A tyrosine, the only one in the site, stood in a loop of the DUF5067 domain-containing protein from Lentilactobacillus, where two helices of a 91-residue minibinder were modelled against it.

Target sequence: MKKVINLGVTVASLFLLAGCGSSNSSSKNSSKSSDSNTHVVKTQKKKDRYFENNYLKLEDFTLKITKTSVIPAGQKGNDYSKKPIFAIWYTVKNTSGKRIDATVASSVLEASQATKSTDHELDNAIAPDDELMKTQSDVIKKGKTAKGAMAWELSSTKTPIKVRATPVGVDSTVGTQTYKIQ

Starting binder: MPTLEEQIKALADFKTAFNKLKNTFWLGGIPVDYSEEDQKEMNEAIKALKGGKPLTESIEEILESIPKIKTPEDLKETLEKLLEEIKKLLQ

Here is the predicted structure of the unmutated complex.
């Protein structure tokens, strides 16, 4: 057995199980109506969830990627990996009354690089910003915005990085953003 | 015997896994506390590994149990056990 525990795979599995926790309030507007018009949601409404232009909108928060960087091994922000890392800096705005912090980004963002036969999921790396590591676990008040950073180890120095967004606890792609390596 | 790099990666993976579970439980309305003190202790553990102190077999066993966590109570208990063992390592 390998000496290093791969927690990324494990968290994905447990993450799906924990996603059963649900909002209590989803049915308020549907009281009584039963509309009997079960046939159709006839029109597409504006998207309630999307990930485009470095901006992620979900039901309870928004996230904006404000900076990206590929950091070679041994340089500032990458003291621990033997591989280059892909680092992002972002903000999270709490648009709900629910408890969140800026580390919620790790619950909704995954990175991969394509191979000939697969989309290879990238391993997590230590966050690239020592100052944000001190504060990104602070609870974000409703309507307020906080900063965070996170990173992944690159598996290739040439292939673009795909970042895929999902809702918390749901393995359903909201969108992707692709970042080229210079 | 895991290398320092492998141990640092294991703690980084744990921190990521813990945050994923915590935010999932919080957004589902399920309480999980992660105090400023707990955050500071985890950050000090990462600094200690950077300073060359390897993880113990006890810490490795705790990290291996994380895939089996199903409840917020188990998550909190596992975090507390890990932080306690890290404190022993730092002494």
């Amino acid at each position: 057995m390998k000496k290093v525990i791969n927690l990324g795979v494990t968290v994905a599995s447990l993450f799906l199980l924990a996603g059963c926790g649900s909002s209590n309030s989803s049915s308020k507007n549907s009281s009584k109506s039963s509309d009997s018009n079960t046939h159709v949601v006839k029109t597409q409404k504006k998207k309630d969830r999307y990930f485009e232009n470095n901006y992620l909108k979900l039901e309870d928060f928004t996230l904006k990627i404000t900076k990206t960087s590929v950091i070679p091994a041994g340089q500032k922000g990458n003291d621990y990996s033997k591989k280059p890392i892909f680092a992002i800096w972002y903000t999270v705005k709490n648009t709900s009354g629910k408890r969140i912090d800026a580390t919620v980004a790790s619950s909704v963002l995954e990175a991969s690089q394509a191979t000939k036969s697969t989309d290879h999921e990238l391993d997590n790396a230590i966050a690239p910003d020592d100052e944000l590591m001190k504060t990104q676990s602070d609870v974000i008040k409703k309507g307020k915005t906080a900063k965070g950073a996170m990173a992944w180890e690159l598996s290739s120095t040439k292939t673009p990085i795909k970042v895929r967004a999902t809702p918390v606890g749901v393995d359903s792609t909201v969108g992707t953003q692709t970042y080229k390596i210079q | 015997m895991p290398t320092l790099e492998e141990q640092i990666k294991a703690l980084a993976d744990f921190k990521t896994a813990f945050n994923k579970l915590k935010n999932t439980f919080w957004l589902g309305g399920i309480p999980v506390d992660y105090s400023e003190e707990d955050q500071k202790e985890m950050n000090e553990a990462i600094k200690a590994l950077k300073g060359g102190k390897p993880l113990t077999e006890s810490i490795e066993e705790i990290l291996e149990s994380i895939p089996k966590i199903k409840t917020p109570e188990d998550l909190k208990e596992t975090l507390e056990k890990l932080l306690e063992e890290i404190k022993k390592l730092l002494q």

Structures and outcomes alike were computed rather than measured, with each swap's effect inferred from how a model judged the interface.

That tyrosine, target Tyr80, met Ile8 of the binder's first helix and Ile46 and Lys50 of its second. The first helix ran on past target Asn124 and Thr103 to the loop from Lys98 to Asp101. Each mutant was made from, and compared with, the parent sequence, meaning the best design up to that point.

The first swap was glutamate 6 to tryptophan, at a position in the binder's first helix that had no lasting contact with the target. The mutant was far less likely to bind, by the model, and was dropped. It could not be placed reliably on the target. A large aromatic ring may have been ill suited to a position that previously held a charge.

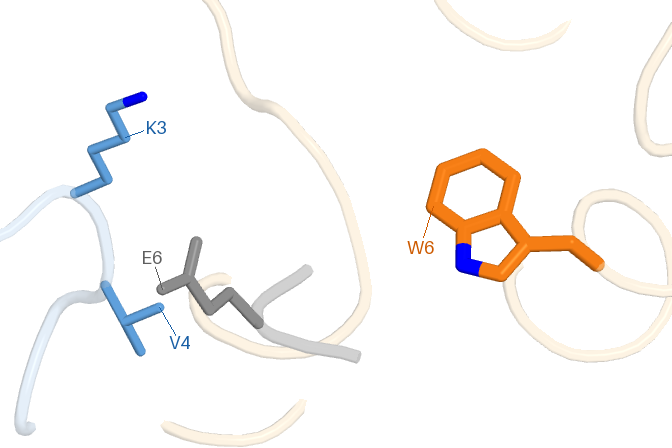
Glutamate 6 to tryptophan, laid onto the parent's pose near target Lys3 and Val4, with the old side chain gray, the new one orange and target residues blue. Dashes in these pictures mark polar contacts in a single prediction; the text follows the consensus of the predictions, so the two can differ.

In the binder's third helix, glutamate 64, also without a steady partner, was changed to lysine. The modelled interface deteriorated, and the binder's position became uncertain. A positive charge may have been unwelcome near the lysines of the target's amino terminus.

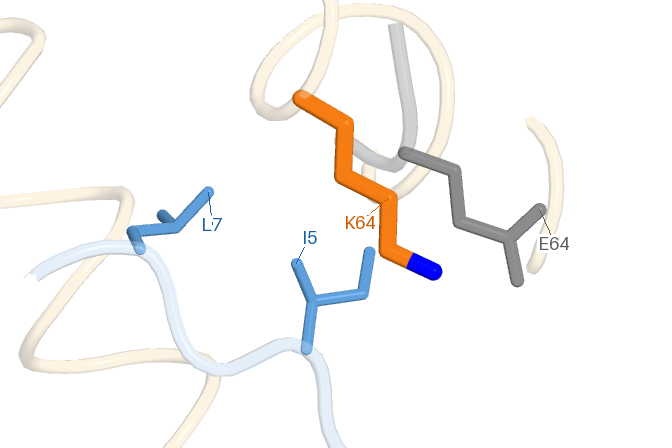
Glutamate 64 to lysine, overlaid on the parent's pose beside target Ile5 and Leu7.

Isoleucine 8 to arginine replaced the first-helix side chain that rested against target Tyr80. This swap was expected to reduce affinity. No dependable arrangement emerged, but a compact hydrocarbon plausibly suited the tyrosine ring better than a long, charged chain did.

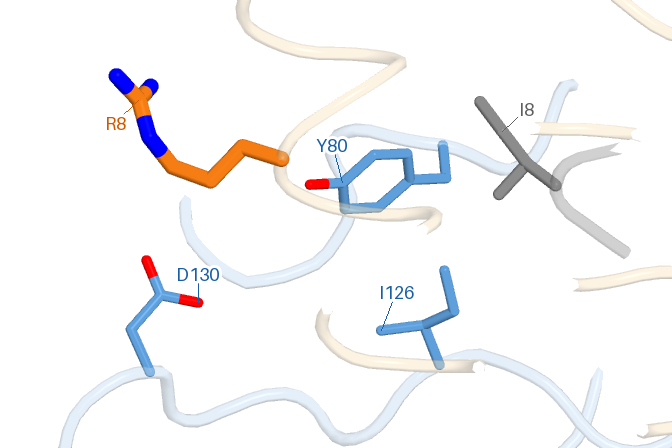
Isoleucine 8 to arginine, overlaid on the parent's pose with target Tyr80, Ile126 and Asp130.

Isoleucine 69, in a binder loop, only grazed target Leu14 before it was swapped for histidine. The change was predicted to be damaging, and the model settled on no clear placement. So faint a contact hardly explained the result; the isoleucine may instead have supported the binder's own fold.

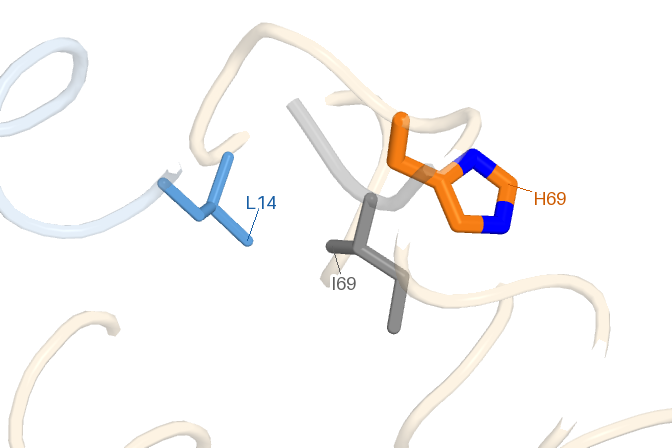
Isoleucine 69 to histidine, overlaid on the parent's pose next to target Leu14.

Tryptophan 26 to leucine altered the far end of the first helix, where the indole lay against target Arg99, Ile100 and Asp101. By the model, this mutant was less likely to bind, and the starting design remained the parent sequence. Its docking was too uncertain to read, though leucine probably lacked the breadth to cover that stretch of loop.

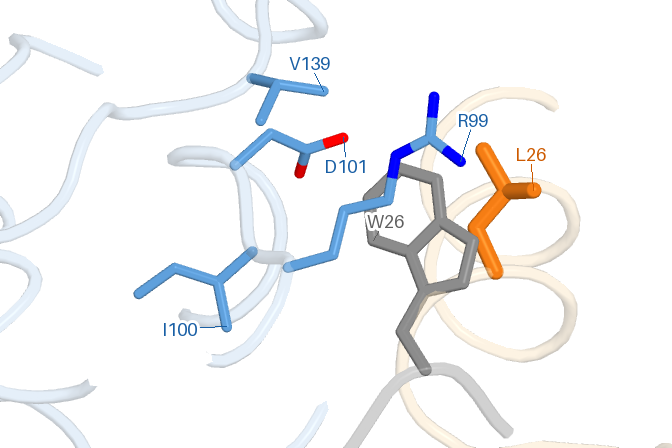
Tryptophan 26 to leucine, overlaid on the parent's pose with target Arg99, Ile100, Asp101 and Val139.

In the loop after the binder's first helix, proline 31, which had no regular contact with the target, became aspartate. The modelled interface improved, and the mutant became the parent sequence. Asp31 lay against target Arg99 and formed a salt bridge with it. Pairing a carboxylate with the arginine's positive charge probably added an anchor on the loop already held by binder Trp26.

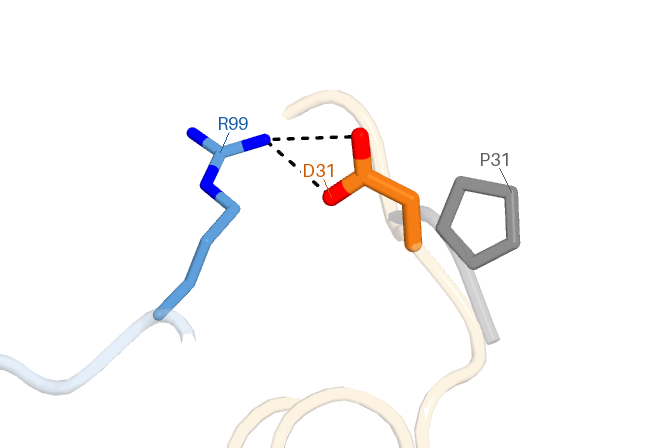
Proline 31 to aspartate, with target Arg99.

Isoleucine 30 to proline changed the adjoining loop residue, which likewise had no steady partner. The model made binding less likely, and the swap was discarded. Pro30 found no lasting contact either, yet the binder sat differently on the target. Proline restricts the backbone and may have reshaped the loop that carried Asp31.

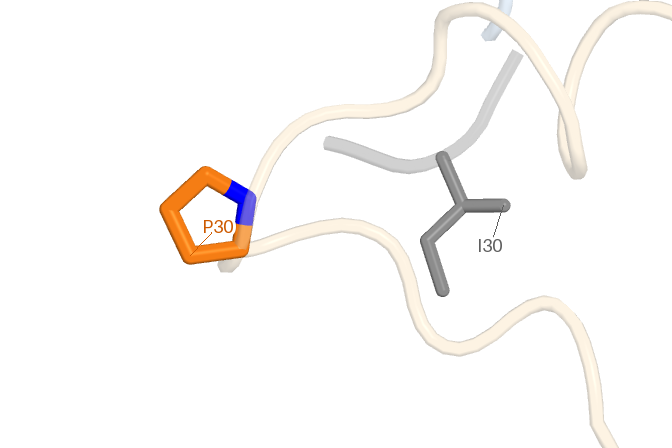
Isoleucine 30 to proline, with the parent laid onto the new pose and no target residue near enough to draw.

Glutamate 60 of the third helix, which did not consistently touch the target, was replaced by leucine. The swap was expected to enhance affinity and joined Asp31 in the parent sequence. Leu60 made no steady contact in this mutant. Elsewhere, binder Lys9 and Trp26 regained their packing against target Asp123 and Asp101, respectively, and binder Gln39 recovered its hydrogen bond to target Ser137, while binder Thr24 parted from target Val168. The benefit thus appeared indirect, perhaps through a steadier helix or a small change in seating.

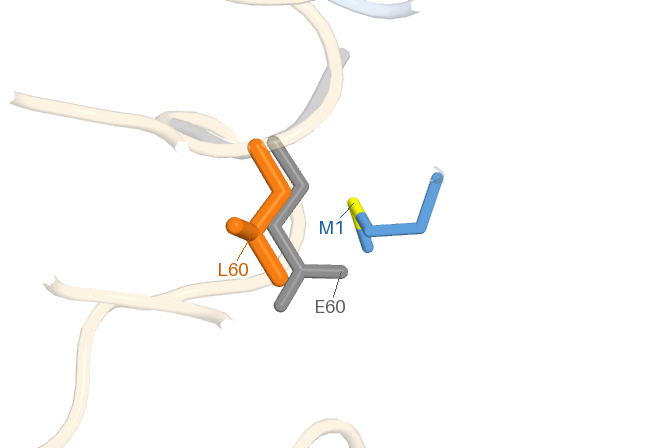
Glutamate 60 to leucine, with the parent laid onto the new pose near target Met1.

Glutamine 39 to asparagine shortened a second-helix side chain that touched target Ser137 and hydrogen-bonded to it. This was predicted to be advantageous and was carried forward. Asn39 kept both interactions and added a hydrogen bond to the backbone of target Met133, while binder Tyr34 came to rest against Ser137. With one methylene fewer, the amide was apparently better placed to reach both partners.

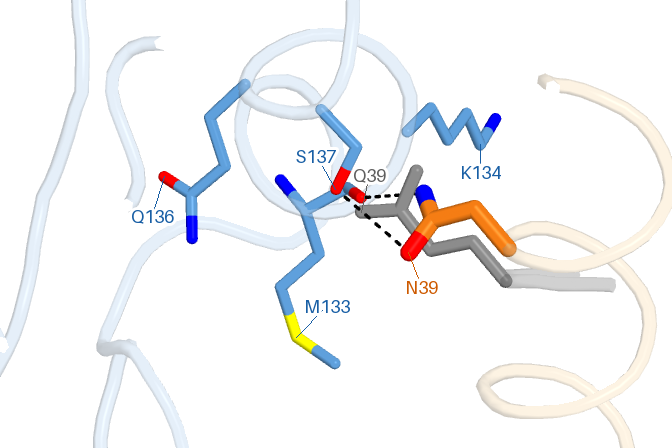
Glutamine 39 to asparagine, among target Met133, Lys134, Gln136 and Ser137.

Leucine 11, in the first helix but without a steady target contact, was changed to valine. The modelled interface deteriorated, so leucine stayed. Val11 did not engage the target either, which suggested a cause within the binder: valine is smaller, and its branching close to the backbone suits helices less well.

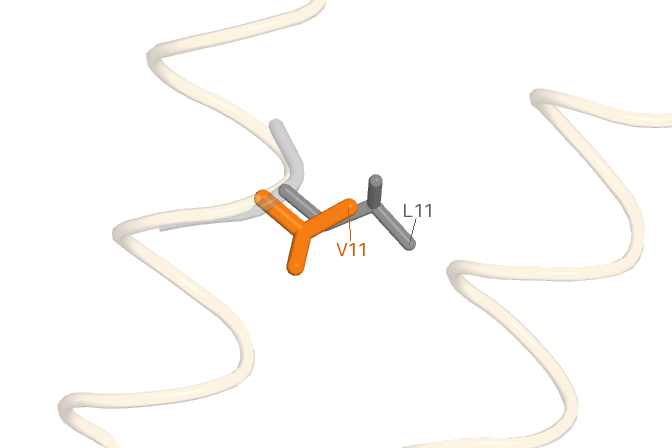
Leucine 11 to valine, with no target residue close enough to show.

Glutamate 64 to glutamine revisited a third-helix position that by now brushed target Val4 and Ile5. The swap was predicted to be tolerated, with no clear gain, and was not kept. Gln64 leaned on target Val4. The negative charge seemed dispensable here, although reversing it with lysine had been unfavorable in an earlier parent.

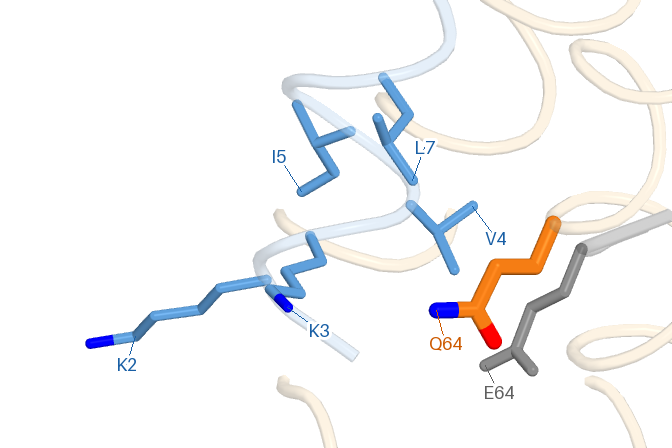
Glutamate 64 to glutamine, beside target Lys2, Lys3, Val4, Ile5 and Leu7.

Lysine 53, a binder loop residue with no persistent target partner, was swapped for glutamine. A reduction in affinity was expected, and the parent sequence stood. Gln53 was equally unengaged, so the contacts offered no explanation.

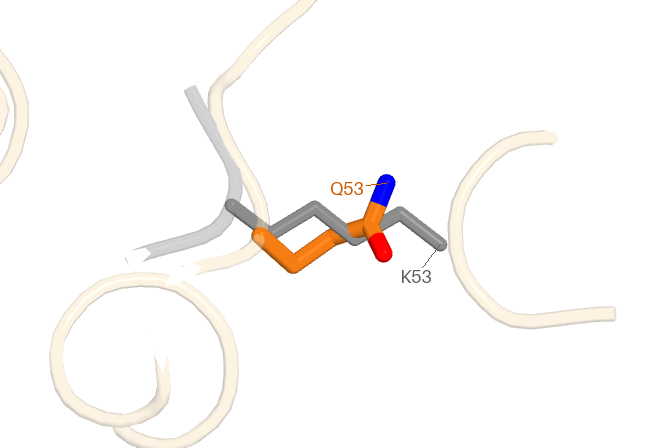
Lysine 53 to glutamine, with no target residue within drawing distance.

Alanine 10 to isoleucine enlarged a first-helix residue that sat against target Ile5. The model judged the mutant less likely to bind, and it was set aside. Ile10 touched target Val4 instead. The bulkier side chain may have been unable to fit where the methyl group had met the target's amino-terminal segment.

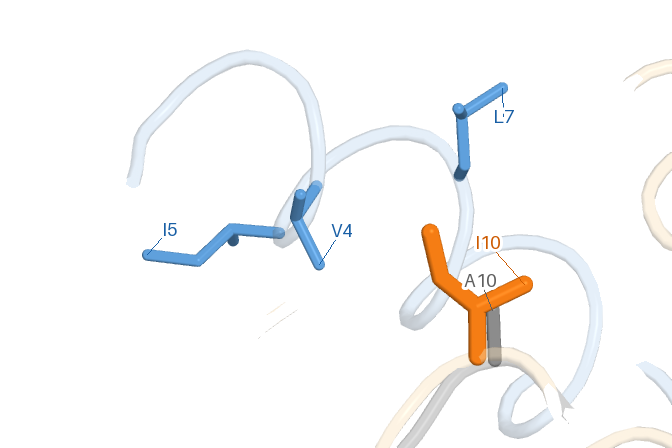
Alanine 10 to isoleucine, with target Val4, Ile5 and Leu7.

Farther along that helix, asparagine 19, in contact with target Thr103, became glutamate. Predicted binding was essentially unchanged, and asparagine was retained. Glu19 rested on the same threonine, suggesting that this contact could accommodate either an amide or a longer acid.

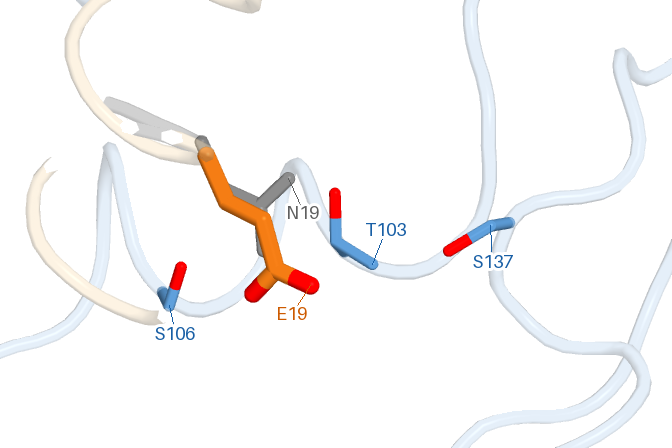
Asparagine 19 to glutamate, with target Thr103, Ser106 and Ser137.

Leucine 21 to valine trimmed a first-helix side chain that nestled against target Leu17. The modelled interface deteriorated sharply, and the swap was rejected. Val21 met target Leu14 in place of Leu17. Its shorter reach probably loosened the hydrophobic fit, and its weaker preference for helices may have added to the cost.

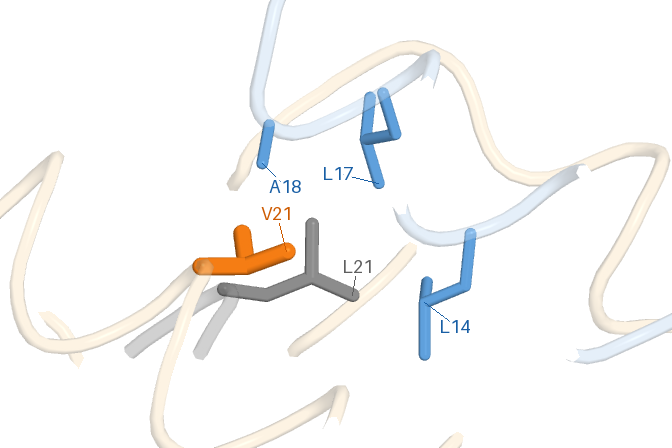
Leucine 21 to valine, with target Leu14, Leu17 and Ala18.

Asparagine 39, which linked the second helix to target Ser137 and the backbone of Met133, was changed to serine. This swap was predicted to be damaging and was not adopted. Ser39 kept only the hydrogen bond to Ser137. The binder shifted, its Trp26 losing target Ile100 and its Tyr34 losing target Ser137. Serine seemed too short to span both partners, whereas glutamine had perhaps been too long.

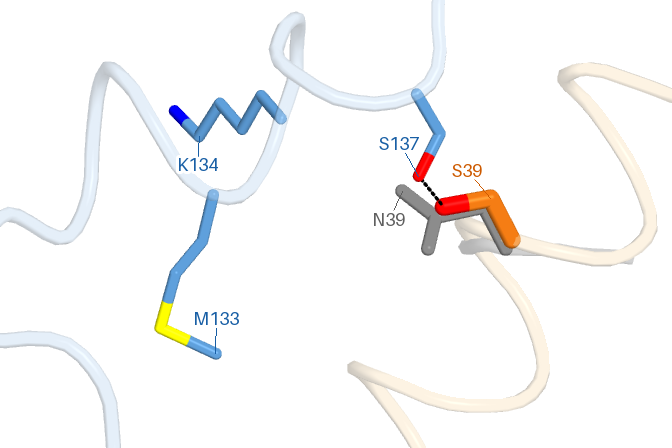
Asparagine 39 to serine, with target Met133, Lys134 and Ser137.

Tryptophan 26 to leucine was tried again in the current parent sequence, where the indole touched target Val139 as well as Arg99, Ile100 and Asp101. It was expected to reduce affinity greatly, and tryptophan stayed. Leu26 held on to Ile100 alone, and the binder moved. Binder Lys20 gained hydrogen bonds to target Ser107 and Asn124, and binder Leu27 reached target Phe61. However, binder Lys22 and Asn23 lost their respective hydrogen bonds to target Thr103 and Ser107, and binder Glu5 left target Lys82. The broad ring probably helped to seat the whole helix, consistent with leucine's poor showing in both parents.

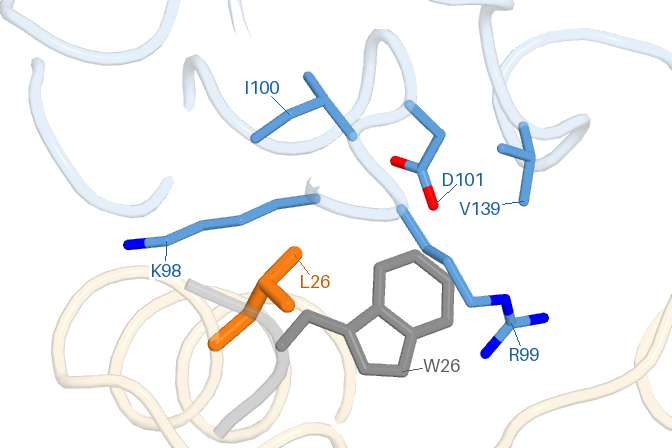
Tryptophan 26 to leucine, with target Lys98, Arg99, Ile100, Asp101 and Val139.

The best design combined proline 31 to aspartate, glutamate 60 to leucine and glutamine 39 to asparagine. By the model, it was far more likely to bind than the starting binder. Its interface was predicted with confidence, and in it binder Leu60 lay against target Ile5.

Final binder: MPTLEEQIKALADFKTAFNKLKNTFWLGGIDVDYSEEDNKEMNEAIKALKGGKPLTESILEILESIPKIKTPEDLKETLEKLLEEIKKLLQ

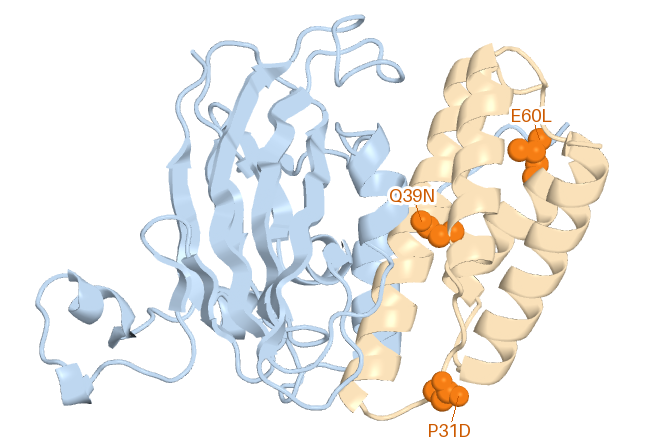
The whole final complex, with the target pale blue, the binder pale orange and the side chains that differ from the start as orange spheres.

The predictions favored a binder that gripped the target loop from Lys98 to Asp101, using a broad aromatic ring at position 26, a leucine at 27, an acid at 31 for Arg99 and a lysine at 22 for Asp101. Beside these, binder Asn23 supplied hydrogen bonds to target Thr103 and Ser107. On the second helix, they favored a short amide at 39, able to reach both target Ser137 and the Met133 backbone. The preferred hydrophobic side chains were isoleucine at 8 for target Tyr80, alanine at 10 for target Ile5, leucine at 21 for target Leu17, and leucine over glutamate at 60.

The predictions argued against shrinking binder Trp26 or Asn39, enlarging Ala10, or placing a positive charge at 8 or 64. They also disfavored valine for the helical leucines at 11 and 21, and proline at 30, glutamine at 53 or histidine at 69, even though those loop positions had little or no contact with the target.